# Nanobody design against a bacterial carrier domain-containing protein

The nanobody covered one helical face of a bacterial carrier domain-containing protein, along with the loop leading into it. This surface mixed charged side chains with small residues that left room for the binder to approach the helix. All effects on binding described here, like the structures behind them, were predicted by computation, and none was measured.

Target sequence: MKSSRGETHHGQRRSRLPTGKKHLVTLEEVRCRLRSLLHEIAGIEPDEITEDAAFDTTLVIQSVQLVELQVALEEEFETELDPVYMVELNRFGDIAEYIYRRARGEEVP

Starting nanobody: QVQLVESGGGLVQAGGSLRLSCAASGFDFSVYVTYWYRQAPGKEREWVAAIYPNGDYTEYADSVKGRFTISRDNAKNTVYLQMNSLKPEDTAVYYCYVFVGRDYWGQGTQVTVSA

The two are predicted to dock like this:
Amino acid sequence: MKSSRGETHHGQRRSRLPTGKKHLVTLEEVRCRLRSLLHEIAGIEPDEITEDAAFDTTLVIQSVQLVELQVALEEEFETELDPVYMVELNRFGDIAEYIYRRARGEEVP
Amino acid sequence: QVQLVESGGGLVQAGGSLRLSCAASGFDFSVYVTYWYRQAPGKEREWVAAIYPNGDYTEYADSVKGRFTISRDNAKNTVYLQMNSLKPEDTAVYYCYVFVGRDYWGQGTQVTVSA
């Protein structure tokens, strides 16, 4: 069975605009986008978001914000992410690397 | 309503400099993260640089660090990309991008760096 991205929402929805080519993803872009989304969703200043910043204690990310972050990241990088695993990783740098590996199609949780 | 217009592209010899501008209307650059991306012929679009609100925090792709500088002039509602020490591999269409409830891309400006 093939996993779907919920393409049956609200009747007929258009797929993403056809491009014919994938977005070039690097770890540095993933860090930038993750930091940007943390700023936009949770109001966190980017200079507070170091590699070792903990989502639970340093950044104080709430459950609803984590879900919003997950949805935005999955749409951005066209991959599925496991929010339970993200909570387990906790550190910004580890989460960014996880997203990067998933975006490249690597078999990680 | 939201509109991004890039300008400043052109033909330049390797080692030269160009300054790109992205003028915004319909929203205020000072409260959104703004990005530069580029797309070389036959390649996927790639991230180049970002500037956060307040203009104090910037990020760059490794391939352009030390050569490119992103900056913002809030009075003109304009973001800039100063490109120094240009190389042929910098040849691309350069786009500015912001997310304001949804994705907004400029139409792009061509930069061509000759050997």

Residues were numbered sequentially along each chain, without an antibody numbering scheme. At the start, binder framework residues E44, R45 and E46 lay along target loop residues K22 to L24, while binder Y37 and W47 met the helix around E28, E29 and C32. In CDR1, V33 and Y35 covered target C32, R33 and S36. In CDR2, Y52, Y57 and E59 surrounded target R35, with the tyrosines extending to P46. Each variant was built on and compared with the template, meaning the best design up to that point.

1. Y52→E and Y57→D replaced two CDR2 tyrosines with acids. Y52 had rested against target R35, S36, H39 and P46 and hydrogen-bonded to the S36 backbone, while Y57 had touched R35, P46 and D47. Predicted binding was much weaker, and the binder could not be placed reliably. Any attraction to target R35 probably failed to make up for the lost ring packing.

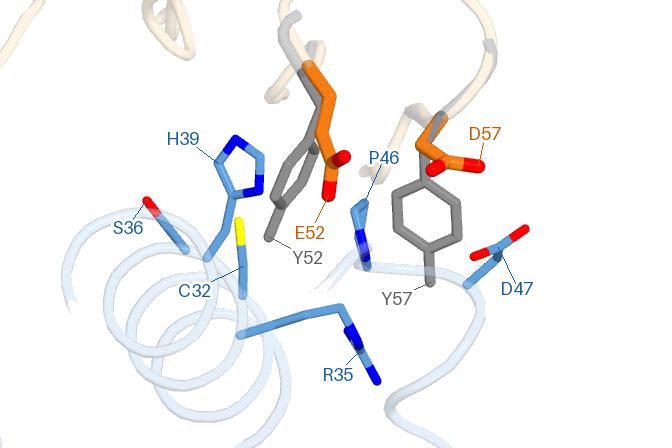
Y52→E and Y57→D on the template's pose near target R35, S36 and P46, with old side chains gray, new ones orange and target residues blue. The close-ups each come from a single predicted structure, whose polar contacts are dashed; the text goes by what most predictions agree on, which may be fewer bonds.

2. Y52→R and P53→I altered neighbouring CDR2 residues: the tyrosine lying across target R35, S36, H39 and P46, and a proline that only grazed H39. The predicted effect was strongly negative. No dependable complex emerged, perhaps because arginine brought a positive charge near target R35 while the loop lost the stiffness of proline.

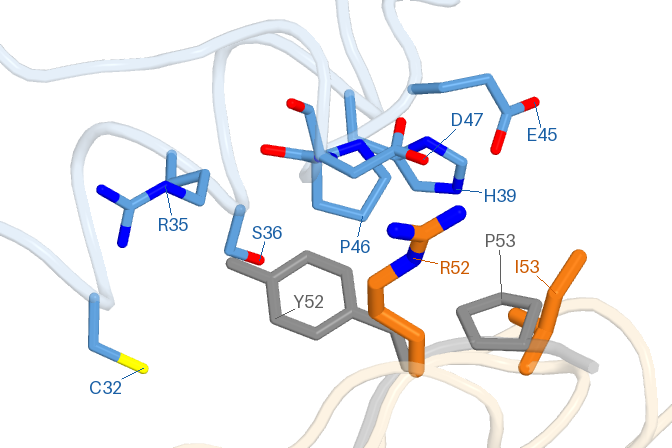
Y52→R and P53→I on the template's pose, beside target R35, H39 and P46.

3. P53→V and Y57→I put branched aliphatic residues into CDR2, where the proline had brushed target H39 and the tyrosine had covered R35, P46 and D47. Predicted affinity was far lower. The binding position became uncertain even though Y52 was retained, which may have reflected a change in loop shape.

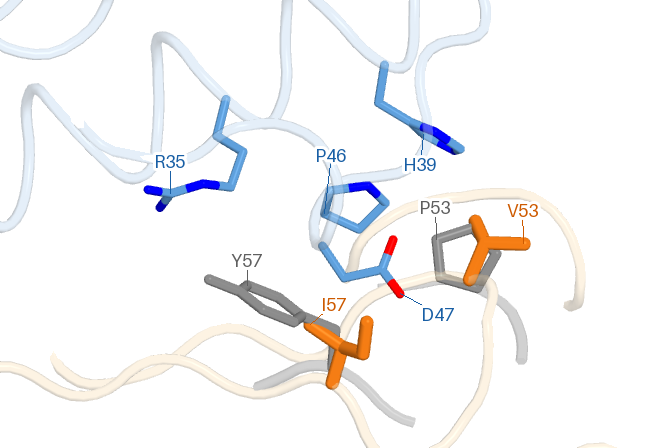
P53→V and Y57→I overlaid on the template's pose, with target R35, H39, P46 and D47.

4. Y52→D and P53→D placed adjacent aspartates where the binder had met target H39 and, through the tyrosine, R35, S36 and P46. The pair was predicted to be highly damaging. No trustworthy arrangement was found, and short, strongly hydrated carboxylates were presumably poor substitutes for a broad ring and a proline.

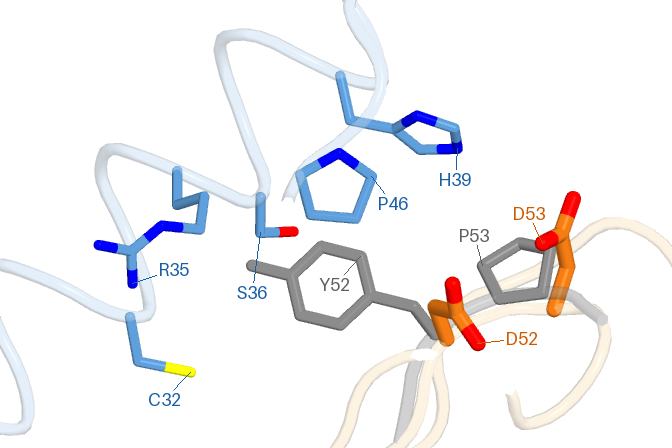
Y52→D and P53→D on the template's pose, facing target R35, S36 and H39.

5. Y35→K in CDR1 was combined with F99→T in CDR3. Y35 had lain against target C32 and R33 and hydrogen-bonded to R33 and S36, whereas F99 had no persistent target contact. Predicted binding was far weaker, with no well-defined complex. Lysine probably fitted badly beside the positive charge of target R33, although losing the ring at 99 could also have mattered.

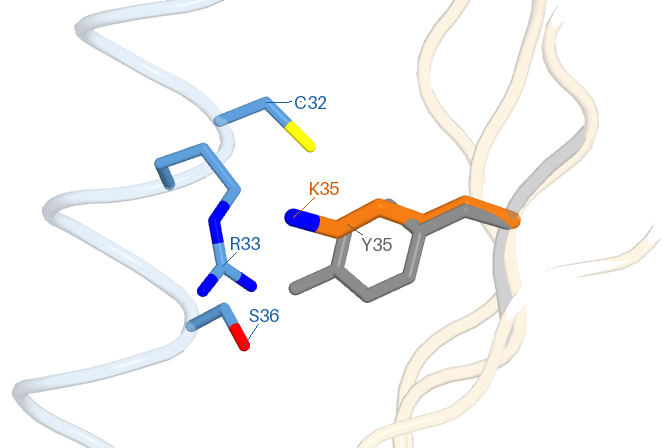
Y35→K on the template's pose, next to target C32, R33 and S36.

6. Y52→E and E59→G changed two CDR2 partners of target R35. Y52 had packed against that arginine, and E59 had formed a salt bridge with it while also touching C32. The predicted effect was sharply negative, and the binder's placement was unresolved. An acid at 52 apparently could not stand in for both the ring and the original charge pair.

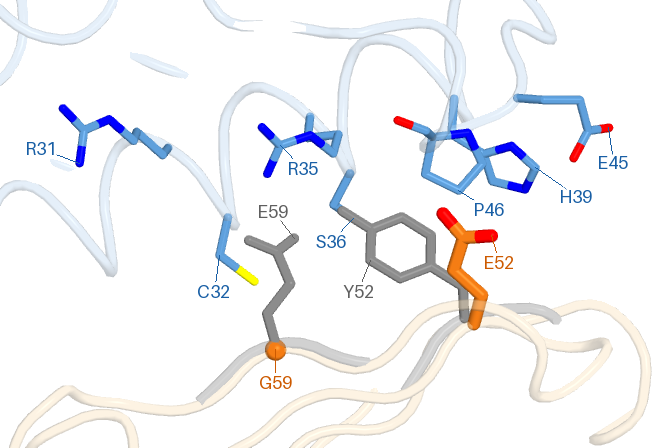
Y52→E and E59→G superimposed on the template's pose, with target C32, R35 and H39.

7. Y57→G removed the CDR2 side chain touching target R35, P46 and D47, and E59→K reversed the charge of the residue paired with R35. Predicted affinity was lower. New contacts could not be assigned with confidence, but repulsion between the lysine and target R35 was a plausible cause, as was a more flexible loop.

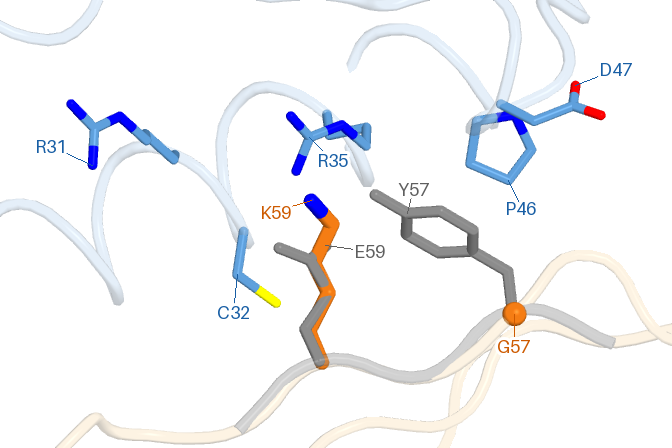
Y57→G and E59→K on the template's pose, near target R35, P46 and D47.

8. F29→I in CDR1 and F99→L in CDR3 exchanged two phenylalanines for aliphatic residues. Neither had been in regular contact with the target. The mutations were predicted to be very damaging and left no reliable model of the complex. Direct contacts did not explain this, though either ring might have supported the binder's own loops.

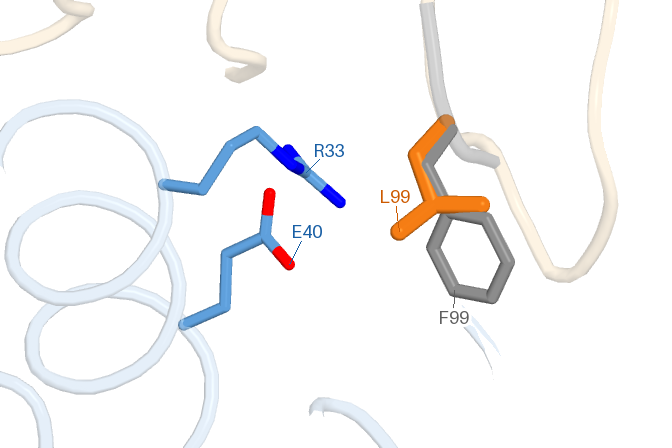
F99→L on the template's pose, with target R33 and E40.

9. Y35→G removed the CDR1 side chain engaging target C32, R33 and S36, while Y57→H put a smaller ring in the CDR2 position beside R35, P46 and D47. Predicted binding was much weaker. The binder found no clear position, probably in part because glycine left a gap over the target helix.

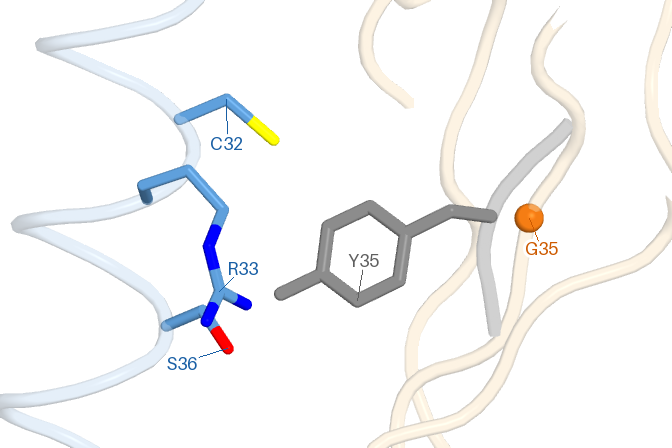
Y35→G overlaid on the template's pose, opposite target C32, R33 and S36.

10. Y52→F removed the CDR2 hydroxyl that had bonded to the backbone of target S36, and Y97→Q replaced a CDR3 residue that had scarcely reached R33. The predicted effect was strongly positive, and this variant became the template. F52 kept the packing against target R35, S36, H39 and P46, suggesting that the ring mattered more than its hydroxyl. Q97 hydrogen-bonded to target R33, and binder P53 settled against H39. Binder Y35 lost its own bond to R33, and E59 lost its packing on R35. A flexible amide may have suited R33 better than the ring at 97 had, but the two mutations were not tested separately.

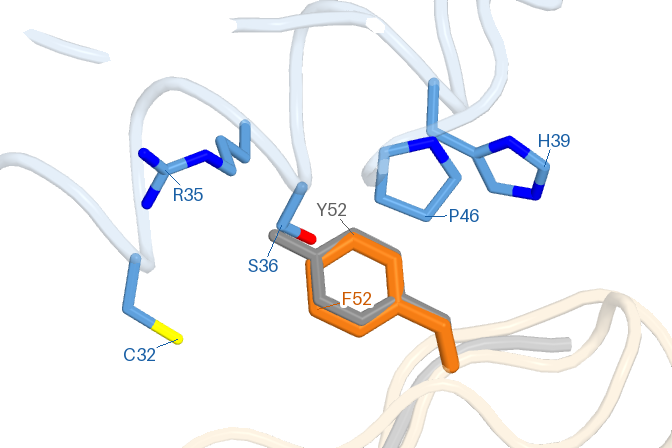
Y52→F with the old binder laid onto the new pose, among target R35, S36, H39 and P46.

11. F52→L and F99→Y changed two rings of the new template. F52 had covered target R35, S36, H39 and P46, and F99 had by now come to rest against L37 and A72. Predicted affinity was much lower, and no convincing complex formed. Leucine may have lacked the flat surface needed at 52, and a hydroxyl at 99 may have been ill suited to its nonpolar neighbours.

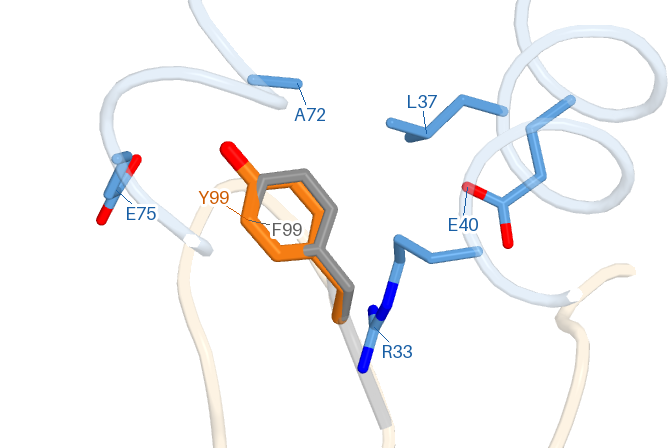
F99→Y on the template's pose, near target L37, E40, A72 and E75.

12. D103→E and Y104→W enlarged two CDR3 residues. D103 had sat near the like charge of target E76, and Y104 had made no lasting contact. The pair was predicted to be advantageous and was carried forward. The binder shifted, with E103 forming a salt bridge to target loop residue R14 and W104 just brushing S15. Around target R33, binder Y35 traded packing for a hydrogen bond, F99 gained packing, and Y37 and Q97 lost their hydrogen bonds. Exchanging repulsion for attraction at 103 may have helped, though this could not be separated from the tryptophan or the shift.

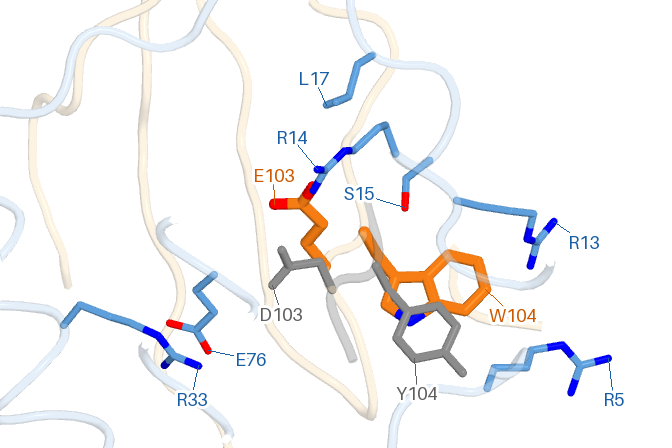
D103→E and Y104→W with target R14, S15, R33 and E76.

13. Y57→V shortened the CDR2 residue lying on target R35, P46 and D47, and G101→W added a large ring at a CDR3 position with no consistent contact. Predicted binding was far weaker. With the binder's placement uncertain, the cause was unclear, but CDR3 may have needed the small size or backbone freedom of glycine.

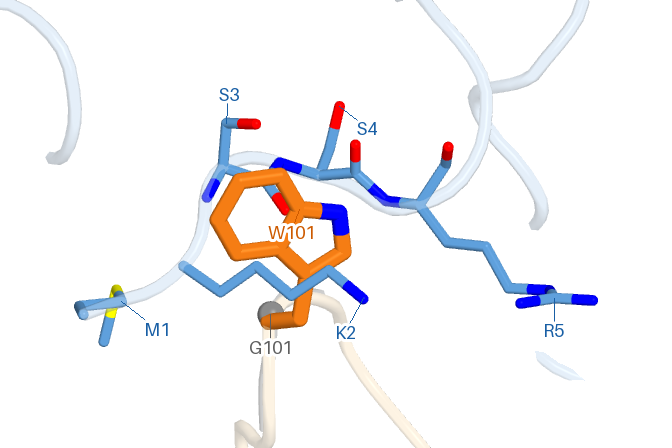
G101→W on the template's pose, beside target residues M1 to R5.

14. Y35→F and Y57→P replaced a tyrosine in each of CDR1 and CDR2. Y35 had touched target C32 and hydrogen-bonded to R33 and S36, while Y57 had contacted R35, P46 and D47. Predicted affinity was higher, and both mutations joined the template. F35 packed against target C32, R33 and S36, and P57 touched only P46. Binder Y32 and V33 gained contact with target E40, including a hydrogen bond from the V33 backbone, while F99 left R33. Neither the hydroxyl at 35 nor the aromatic ring at 57 therefore seemed essential. Phenylalanine may have seated CDR1 more closely, and proline may have steadied CDR2.

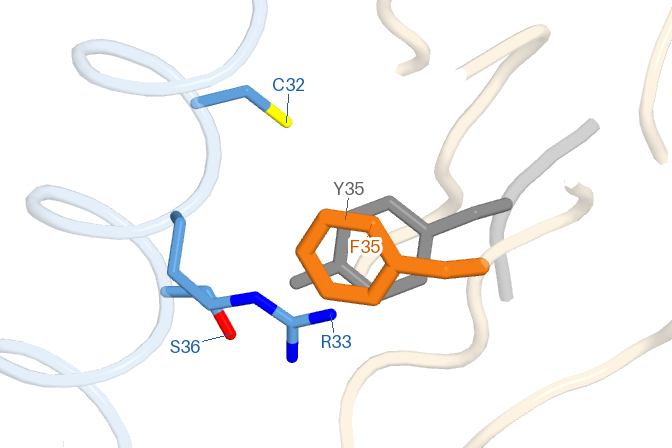
Y35→F against target C32, R33 and S36.

15. F35→G and F52→R removed the CDR1 ring over target C32, R33 and S36 and the CDR2 ring over R35, S36, H39 and P46. The predicted effect was heavily negative. No credible binding position remained, consistent with the loss of aromatic packing on both sides of target S36 and an added positive charge near R35.

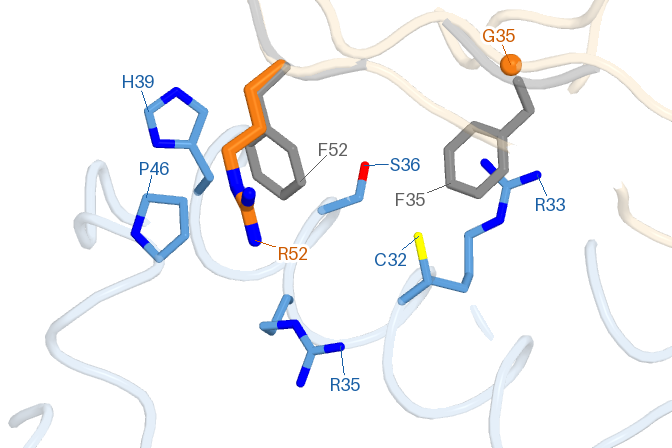
F35→G and F52→R on the template's pose, with target C32, R33, R35, S36 and H39.

16. F35→L reduced the CDR1 residue covering target C32, R33 and S36, while F99→W enlarged the CDR3 residue then touching L37, A72, E75 and E76. This combination was predicted to be severely damaging. L35 reached only R33, whereas W99 contacted target L37, E40, I41, E68 and A72. Binder Q97 and E103 lost their hydrogen bonds to target E76 and E75, respectively, although Y37 gained one to E76 and W105 met L17. The new contacts apparently did not offset thinner coverage of the helix and a rearranged CDR3.

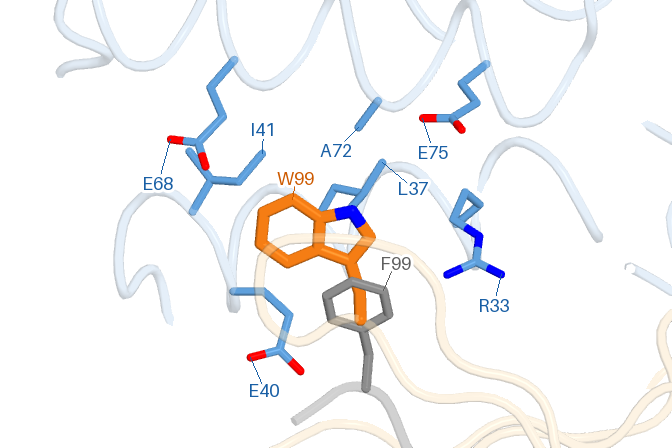
F99→W among target L37, E40, I41, E68 and A72.

17. Y32→G removed the CDR1 side chain resting on target E40, and F52→L replaced the CDR2 ring spanning R35, S36, H39 and P46. Predicted binding was much weaker. The binder moved, leaving G32 without a stable contact and L52 against target R35 and D47. Binder V33 left E40 for P46, and R45 lost its backbone pairing with target L24. New contacts from binder V31 to H39 and from A50 to C32 seemed too little to compensate for losses at both ends of the interface.

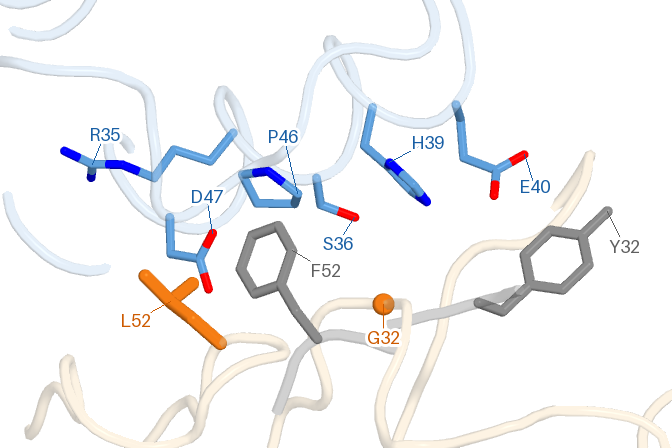
Y32→G and F52→L with target R35, H39, E40, P46 and D47.

18. V33→Y enlarged a CDR1 residue that had touched target S36 and E40 and bonded to E40 through its backbone. It came with R102→G, which removed a CDR3 positive charge near target R14. Predicted affinity was far lower. Y33 kept only the S36 contact, and G102 had no regular partner. Binder F52 lost its packing on R35 and S36, and P53 came away from H39, suggesting that the bulky tyrosine pushed CDR2 off the helix.

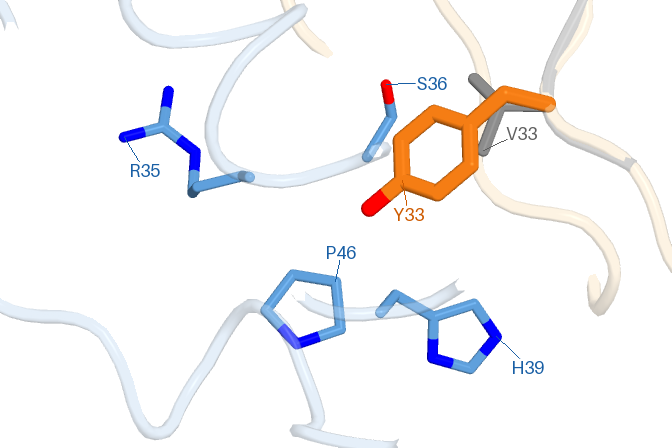
V33→Y with the old binder laid onto the new pose, near target R35, S36, H39 and P46.

19. F52→L and R102→H changed the CDR2 ring on target R35, S36, H39 and P46 and the CDR3 arginine near R14. The predicted effect was strongly negative. L52 touched R35, P46 and D47, and H102 made no sustained contact. As the binder shifted, its Y32 and V33 left target E40 for H39 and P46, respectively, and A50 met C32. The similar movement in variant 17 pointed to leucine at 52 as a likely shared cause, although neither variant isolated it.

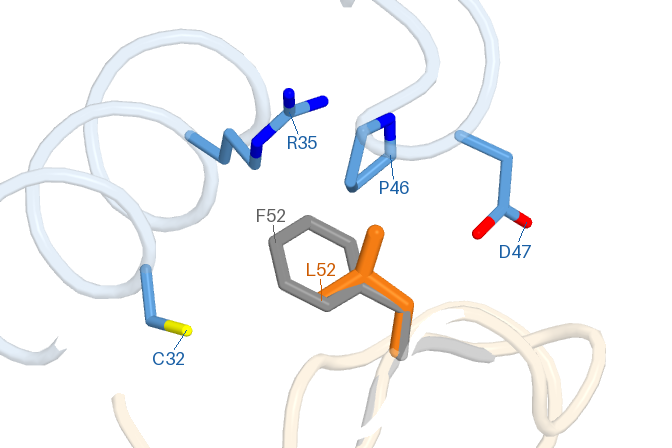
F52→L with the old binder laid onto the new pose, beside target C32, R35, P46 and D47.

The best design overall was variant 14, which carried Y35→F, Y52→F, Y57→P, Y97→Q, D103→E and Y104→W. Its predicted binding was much stronger than that of the starting nanobody, and its interface was modelled with confidence.

Final nanobody: QVQLVESGGGLVQAGGSLRLSCAASGFDFSVYVTFWYRQAPGKEREWVAAIFPNGDPTEYADSVKGRFTISRDNAKNTVYLQMNSLKPEDTAVYYCQVFVGREWWGQGTQVTVSA

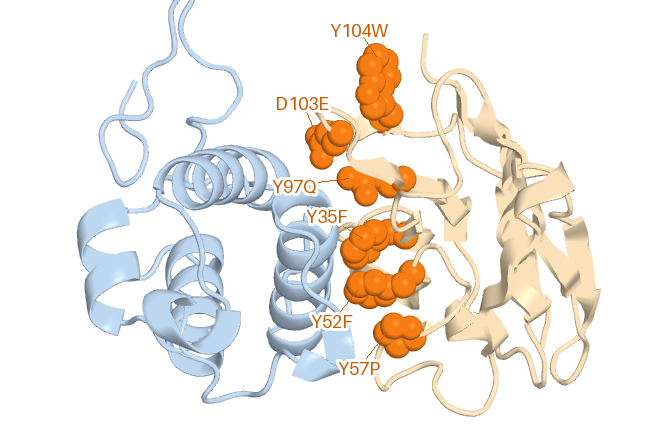
The whole final complex, with the target pale blue, the binder pale orange and side chains that differ from the start as orange spheres.

Taken together, the predictions favored aromatic rings at binder positions 35 and 52, lying against the target helix from C32 to H39, with phenylalanine sufficient at both. Around them, the best design used a compact V33 and the ring of Y32 to meet target E40, prolines at 53 and 57 against H39 and P46, and an acid at 59 paired with R35. In CDR3, Q97 offered an amide to target R33 and E76, and F99 covered L37 and A72. The case for E103 was less clear, since in the final model it lay near target E75 and E76 without its salt bridge to R14. The framework contacts from Y37 and from E44 to W47, including backbone pairing with the target loop, formed the other end of the interface, and those residues were never mutated.

The predictions disfavored variants with a charged residue or leucine at 35 or 52, glycine at 32 or 35, added bulk at 33 or 101, loss of the acid at 59, or any of the tested replacements for P53 and F99. Because mutations always came in pairs, each preference remained an inference, with the broadest support for keeping flat, uncharged rings on either side of target S36.